This site on a lipoprotein from Neptunomonas is built almost entirely of loops. It mixes exposed backbone groups, aromatic rings and acidic side chains, so a binder had to cover nonpolar patches while replacing the water around their polar neighbours. Nothing was tested at the bench: all structures and binding outcomes were computed.

Target sequence: MKLLGPLLCCIWLTACTTHGVQNPNYTQVRSSLVVNDINNYGCAQPLISDIEYIIDTGVRVTETELHDHYSTTGCSVSGTLLDNGLVKDFTFDFGGLIYINDGTTIACGPSCCADPSFEYCTYEE

Starting binder, an 84-residue minibinder and the first parent sequence: QDNYYYFYYRLFYRHYERAREEGDEERARLWAEIGAAIAIILLINRELFREAIQQYREARESGFSLEALRELAERLQRQAAALQ

Modelled complex:
């Protein structure tokens, strides 16, 4: 006769949690932004605080999510930021999309888009 | 493709919708007037459209006070009318 139930409970409980995964900490957007306006729309440079707002309140998106729910505008700026002291390049498209040269994309998602006074939003369900 | 201009159409529509959701009929009307005037300006002159967006951003610095929105709508409507 086998005794099964009690042992499975103990194994299950010991696999609880792993924490302390190093998260990127993108900070200190530098003031030297380069405007990319290939279509001559007259793209006005965003505030540094607009970009930092997306870094702080945005969501990381996959390529599929990006294609399904977001749009680019043809206006962007390029600059640098820090990730735990490491300098990285980024491009910010005015659709609320930050492409970091480490492969991360941060987007102004539903929460970030909630206030229309924050203009850099293209999220759609 | 002109995703840039559509981006601003959506922006003004988002402002209009937010005002309607809040039951603020005056703000909703002002945002509709602003969006319509800017659309007319865009059809006629892209440089003037760029200037209209700059005026929008100046009003944003006030937190979009009702006075700032009334002034923005009035100015843009006069500019659109003068072009027609």
């Amino acid at each position: 006769m086998k005794l099964l139930g009690p042992l499975l409970c103990c194994i299950w409980l010991t696999a609880c949690t792993t924490h302390g995964v190093q998260n990127p900490n993108y900070t200190q957007v530098r003031s030297s932004l380069v405007v990319n306006d290939i279509n001559n729309y007259g793209c006005a440079q965003p505030l540094i605080s607009d970009i930092e707002y997306i870094i702080d309140t945005g969501v990381r998106v996959t390529e599929t999510e990006l294609h399904d729910h977001y749009s680019t505008t043809g206006c962007s700026v390029s600059g640098t930021l820090l990730d735990n002291g490491l300098v990285k390049d980024f491009t910010f498209d005015f659709g609320g999309l930050i492409y970091i040269n480490d492969g991360t994309t941060i987007a102004c998602g539903p929460s970030c888009c909630a206030d229309p006074s924050f203009e850099y939003c293209t999220y759609e369900e | 493709q002109d995703n840039y201009y559509y981006f601003y159409y959506r922006l003004f529509y988002r402002h209009y919708e937010r005002a309607r959701e809040e039951g603020d009929e005056e703000r909703a009307r002002l945002w509709a007037e602003i969006g319509a005037a800017i659309a007319i300006i865009l059809l006629i002159n892209r440089e003037l459209f760029r200037e209209a967006i700059q005026q929008y951003r100046e009003a944003r610095e006030s937190g979009f006070s009702l006075e700032a929105l009334r002034e923005l709508a009035e100015r843009l409507q006069r500019q659109a009318a003068a072009l027609q």

## Variant 1

With N3Y and H15Q, the binder was predicted to fall far short of the parent sequence. Loop residue Tyr3 still touched target Thr73 but lacked the asparagine's hydrogen bond to the Thr72 backbone. In helix 1, Gln15 preserved the histidine's contacts with target Pro116. These modest changes did not explain so large a drop.

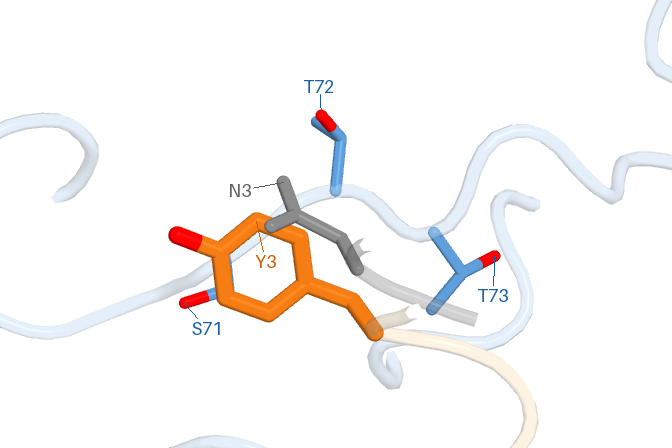
N3Y beside target Ser71, Thr72 and Thr73, with the old side chain gray, the new one orange and target residues blue. These views use one predicted model apiece and draw its polar contacts as dashes; the text counts only contacts that most of the models share.

## Variant 2

If Y6D and R57Q were adopted, the parent sequence was expected to remain the better binder. In helix 3, Gln57 reduced a salt bridge with target Glu119 to a neutral hydrogen bond. Asp6 lost the tyrosine's faint contact with target Glu124. Both edits made the binder more negative, plausibly a drawback against an acidic surface.

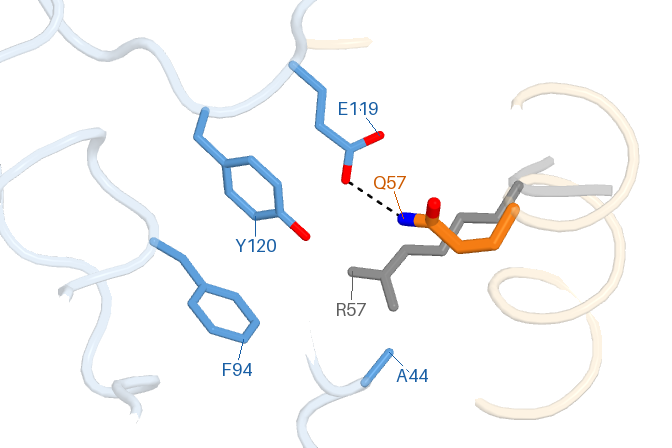
R57Q near target Ala44, Phe94, Glu119 and Tyr120.

## Variant 3

Following D2N and R18F, predicted binding tightened, and both edits were carried forward. Loop residue 2 switched its hydrogen bond from target Tyr41 to Ser71. Phe18 gave up a bond to the target's Ala114 backbone but stayed against Pro116, a natural partner for an aromatic ring. Binder Tyr4 also gained contacts with target Cys43, Ala44 and Phe94.

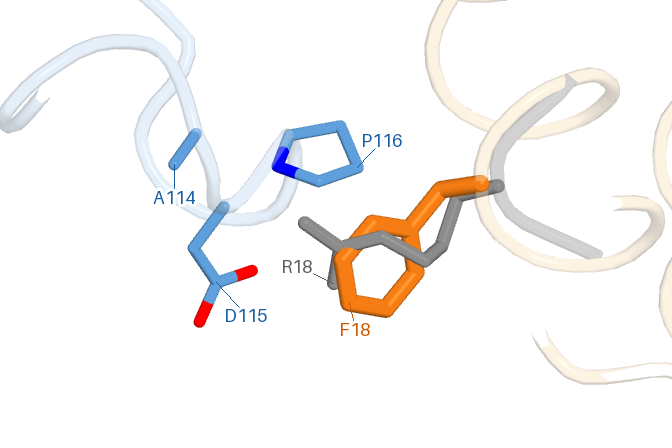
R18F near target Ala114, Asp115 and Pro116.

## Variant 4

L11R with R14Q greatly underperformed the parent sequence in the prediction. Arg11 lay against target Glu119, as leucine had, without forming a salt bridge. Arg14 had bonded to the target's Cys113 backbone and touched Pro116 and Cys121; the shorter glutamine held nothing steadily, perhaps leaving this stretch of helix 1 unsupported.

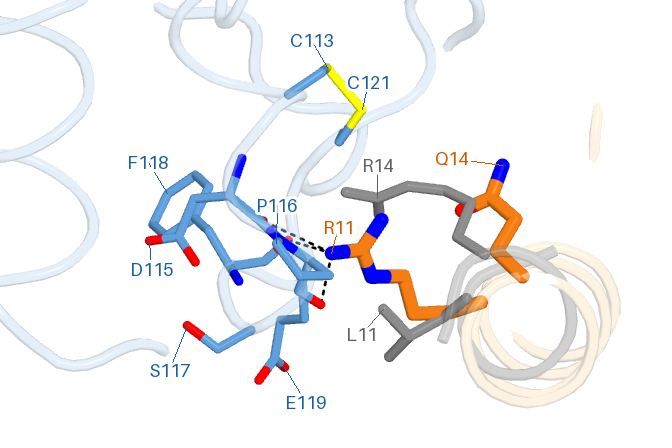
L11R and R14Q near target Cys113, Pro116, Glu119 and Cys121.

## Variant 5

Adopting F7L and Y8F left the parent sequence ahead in modelled binding. In helix 1, Leu7 traded contacts with target Thr73, Glu119 and Tyr120 for Phe94. Phe8, lacking a hydroxyl, could no longer hydrogen-bond to target Glu119. Either change could have been responsible.

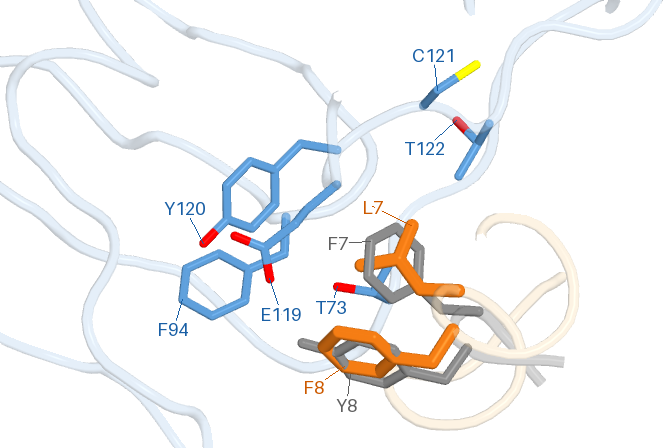
F7L and Y8F near target Thr73, Phe94, Glu119 and Tyr120.

## Variant 6

After N3A and F18N, the binder was expected to hold much less tightly. Ala3 touched target Thr73 instead of Tyr41, and the small, polar Asn18 only grazed Pro116. Binder Asn2 also left target Ser71, and Tyr4 lost its backbone bond to Thr73, suggesting that both ends of helix 1 had loosened.

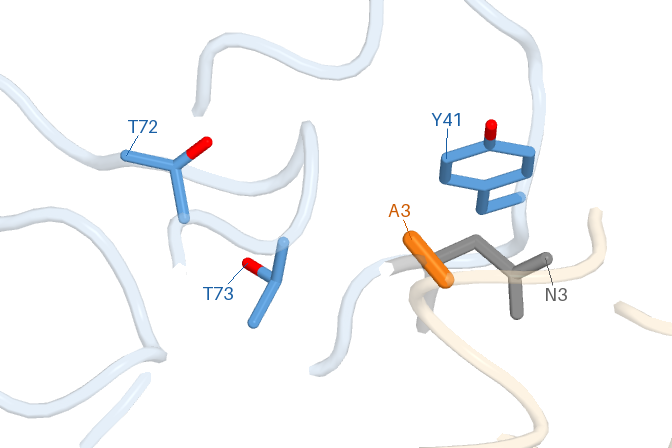
N3A near target Tyr41, Thr72 and Thr73.

## Variant 7

The variant carrying R46E and R57L was predicted to underperform the parent sequence. Glu46 lost the arginine's bond to the target's Asn40 backbone. Arg57 had bridged to target Glu119 and hydrogen-bonded to Tyr120 and the Gln45 backbone. Leucine, with neither charge nor side-chain donors, merely brushed Ala44 and Glu119.

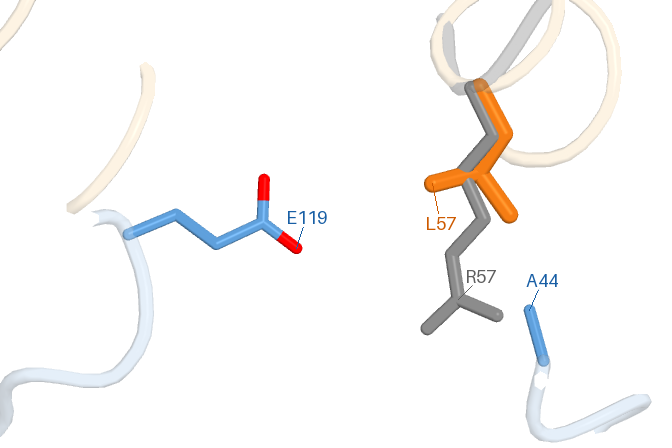
R57L near target Ala44 and Glu119, with the old binder superposed on the new pose.

## Variant 8

With F7L and F18H in place, the parent sequence was outperformed in the prediction, and this variant replaced it. Leu7 nestled among target Thr73, Phe94 and Tyr120, while His18 kept a ring against Pro116. F7L had also appeared in variant 5, but here binder Tyr8 retained its hydroxyl, hinting that Y8F caused the earlier loss.

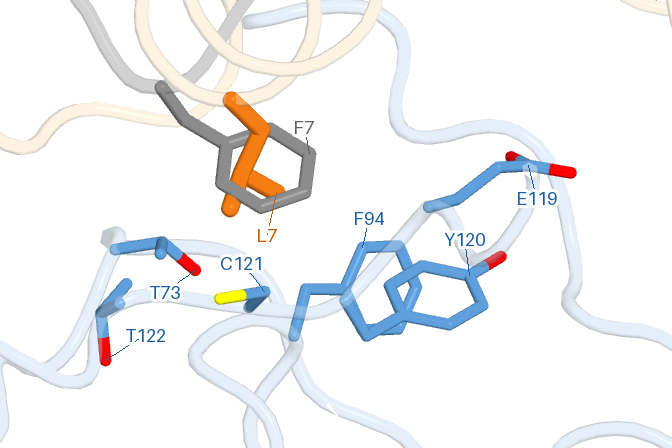
F7L near target Thr73, Phe94 and Tyr120.

## Variant 9

Following E58R and F64L, predicted binding was about the same, and the parent sequence stayed. Position 58 in helix 3 had no lasting target contact with either charge. Loop position 64 only skimmed target Ser117 with either side chain. Both appeared too peripheral to matter much.

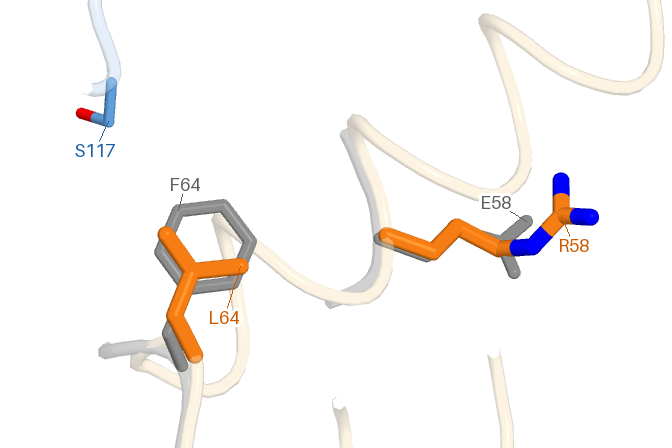
F64L and E58R, shown with target Ser117.

## Variant 10

Y4M with R10K trailed the parent sequence in computed binding. Met4 kept nonpolar contact with target Tyr41, Cys75 and Phe94 but lost Cys43 and the hydrogen bonds to the Ala44 and Thr73 backbones. Lys10 retained the salt bridge to target Glu124 but dropped the bond to the Tyr123 backbone. Each substitute reproduced only part of the original chemistry.

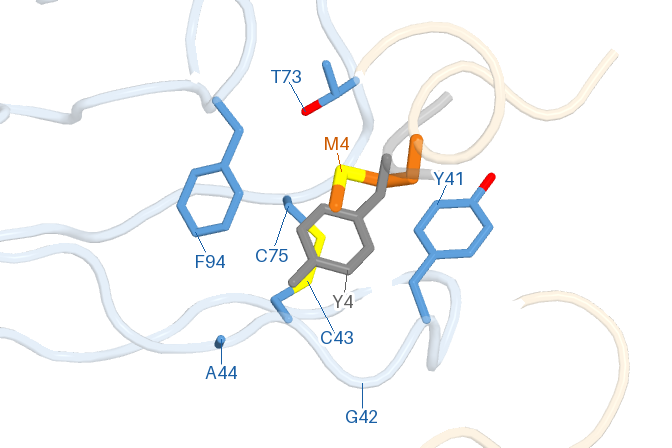
Y4M among target Tyr41, Cys43, Ala44, Thr73, Cys75 and Phe94.

## Variant 11

If L11M and R57Q were accepted, the parent sequence was expected to stay the stronger binder. Met11 touched target Glu119 but no longer Ser117. Gln57 still bonded to target Tyr120, yet lost the Gln45 backbone and the Glu119 salt bridge, again suggesting a need for arginine's reach and charge.

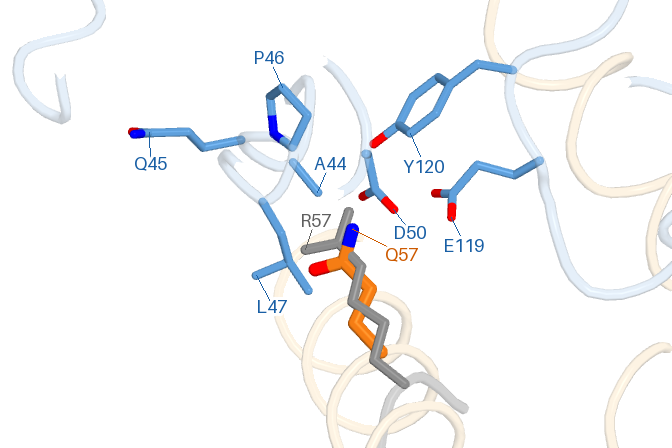
R57Q near target Gln45, Glu119 and Tyr120.

## Variant 12

After L7P and R60T, predicted binding was far weaker, and the binder could not be placed reliably. Proline lacks a backbone NH and probably distorted helix 1 where leucine had met target Thr73, Phe94 and Tyr120. Threonine could not reproduce the salt bridges from binder Arg60 to target Asp50 and Glu119.

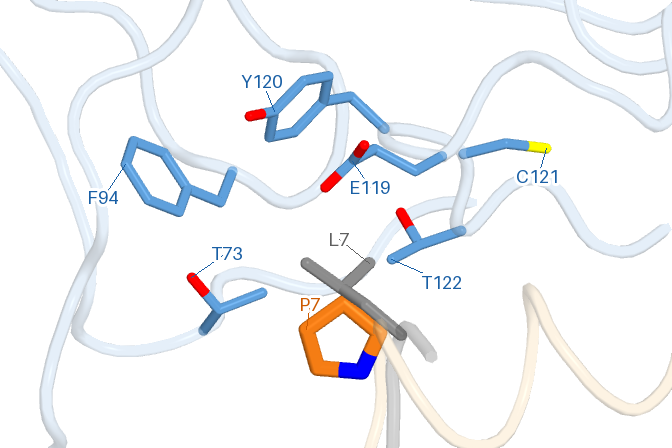
L7P near target Thr73, Phe94 and Tyr120.

## Variant 13

Combining L11F and I53E gave a binder predicted to be far inferior to the parent sequence, with no trustworthy binding arrangement. Leu11 had rested against target Ser117 and Glu119, where a rigid ring may not have fitted. Ile53 had grazed that same glutamate, so an acid there may have been repelled.

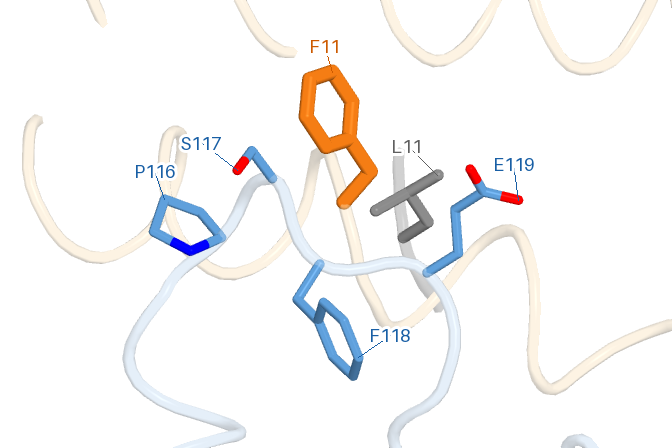
L11F near target Ser117 and Glu119, with the variant superposed on the earlier design's pose.

## Variant 14

Introducing R57Y and R60K left the parent sequence the better binder in the prediction. Tyr57 hydrogen-bonded to target Glu119 but gave up the salt bridge and the bonds to Gln45 and Tyr120. Lys60 paired with Glu119 and bonded to the target's Ser117 backbone but lost Asp50. Arginine's broad, charged tip seemed better at linking several partners.

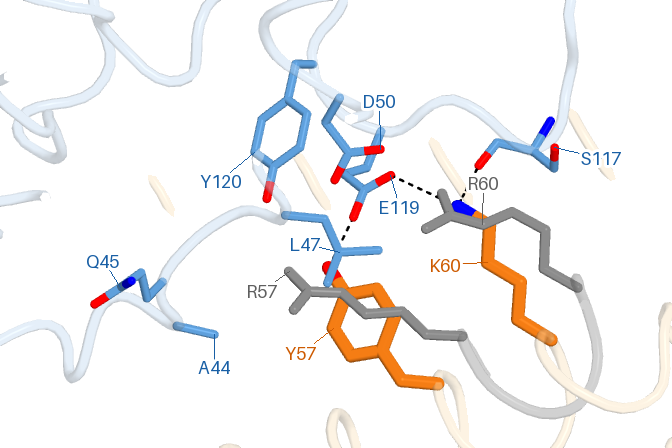
R57Y and R60K near target Gln45, Asp50, Ser117, Glu119 and Tyr120.

## Variant 15

Following H15L and R46I, the binder was expected to bind more tightly and became the parent sequence. Leu15 stayed against target Pro116 and Ser117 without the histidine's backbone hydrogen bond. Ile46 exchanged a bond to the target's Asn40 backbone for contact with Tyr41 and Gly42. Covering nonpolar surface may have outweighed those bonds, though neither edit was tested alone.

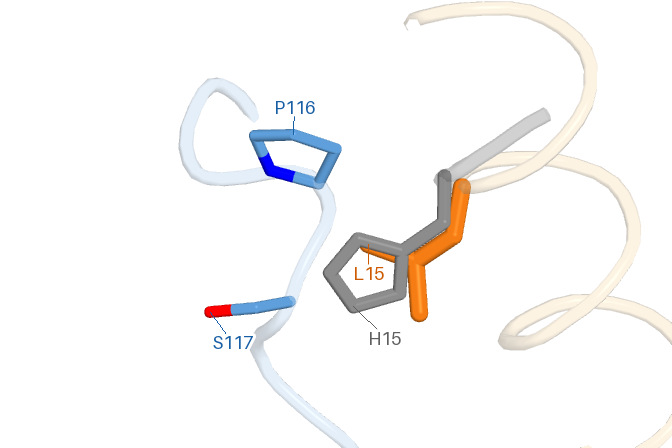
H15L beside target Pro116 and Ser117.

## Variant 16

R10I with L15F fell far below the parent sequence in modelled binding. Ile10 lost both the contact with target Thr122 and the Glu124 salt bridge. Phe15 touched target Pro116 and Ser117 just as leucine had, making the lost arginine the likelier cause, although the larger ring could have contributed.

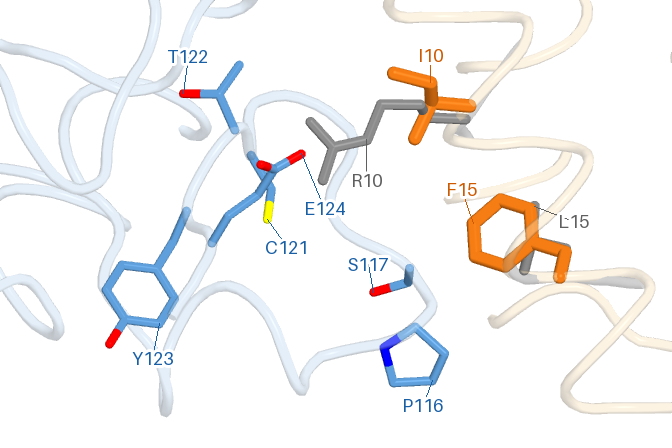
L15F and R10I near target Pro116, Ser117, Thr122 and Glu124.

## Variant 17

With Y5M and R14M adopted, the parent sequence was roughly matched in the prediction, and it was retained. Met5 lost the tyrosine's hold on target Tyr41, while Met14 swapped a bond to the target's Phe118 backbone for contact with Pro116. New contacts from binder Asn2 and Asn3 may have compensated.

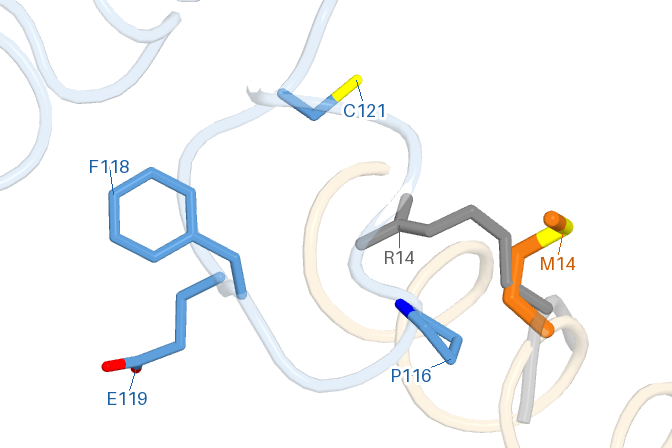
R14M near target Pro116 and Phe118.

## Variant 18

After Y4Q and R57K, predicted binding weakened. Gln4 bonded to the backbones of target Tyr41 and Gly42 and touched Cys75, but left Cys43 and Phe94. Lys57 kept the Glu119 salt bridge and added one to target Asp50, though it lost Gln45. With that charge preserved, the missing ring seemed the likelier cost.

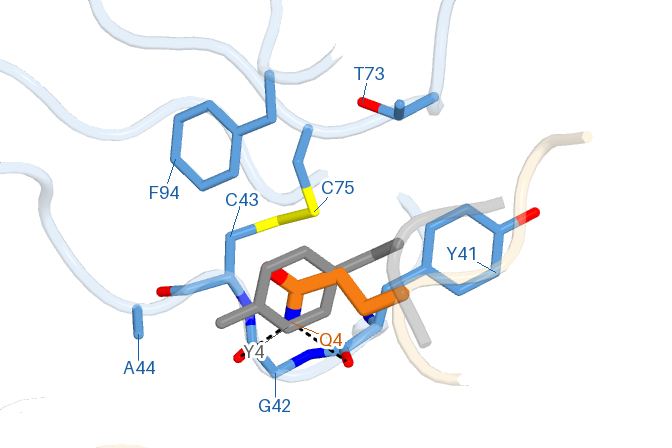
Y4Q among target Tyr41, Gly42, Cys43, Cys75 and Phe94.

## Variant 19

The binder with Y4R and R60F was predicted to do far worse than the parent sequence, and its placement was uncertain. Arg4 put a charge where tyrosine had filled a largely nonpolar pocket on the target, while Phe60 removed the charge that paired with target Asp50 and Glu119. Either mismatch could have been disruptive.

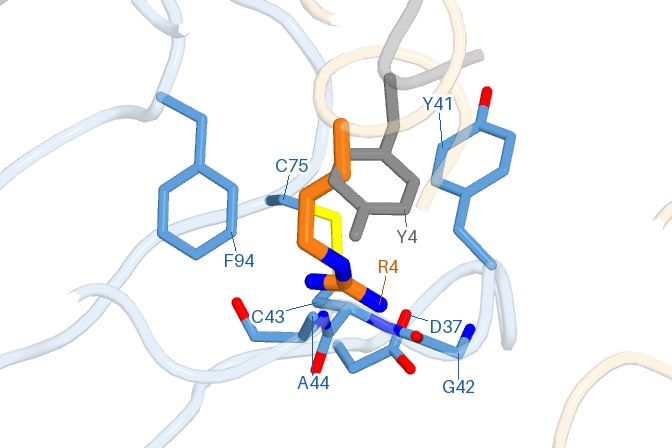
Y4R near target Tyr41, Cys43, Cys75 and Phe94, with the variant superposed on the earlier design's pose.

## What the target favors

Variant 15 was the best design overall, carrying D2N, F7L, H15L, R18H and R46I. It was predicted to bind far better than the start, with a confidently modelled interface.

Final sequence: QNNYYYLYYRLFYRLYEHAREEGDEERARLWAEIGAAIAIILLINIELFREAIQQYREARESGFSLEALRELAERLQRQAAALQ

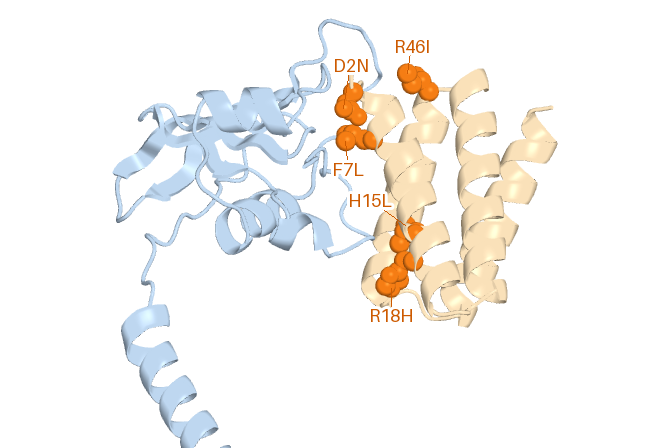
The final complex, with the target pale blue, the binder pale orange and side chains that differ from the start as orange spheres.

Because edits came in pairs, preferences at single positions remained inferences. The predictions favored tyrosine at binder position 4, with its ring among target Tyr41, Cys43, Cys75 and Phe94 and a hydrogen bond to the Ala44 backbone. They also favored moderate nonpolar side chains: binder Leu7 against target Phe94 and Tyr120, Leu11 against Ser117 and Glu119, Leu15 against Pro116, and Ile46 against Tyr41 and Gly42. A ring at position 18 suited target Pro116.

The target's acids were best served by binder Arg57 and Arg60 and the Tyr8 hydroxyl around Glu119, with Arg60 also reaching Asp50, and by Arg10 opposite Glu124. Binder positions 58 and 64 looked tolerant, and 5 and 14 accepted methionine together. The predictions argued against neutralizing the arginines at 10, 57 and 60, adding acid near target Glu119, replacing binder Tyr4 or Leu11, and putting proline into helix 1.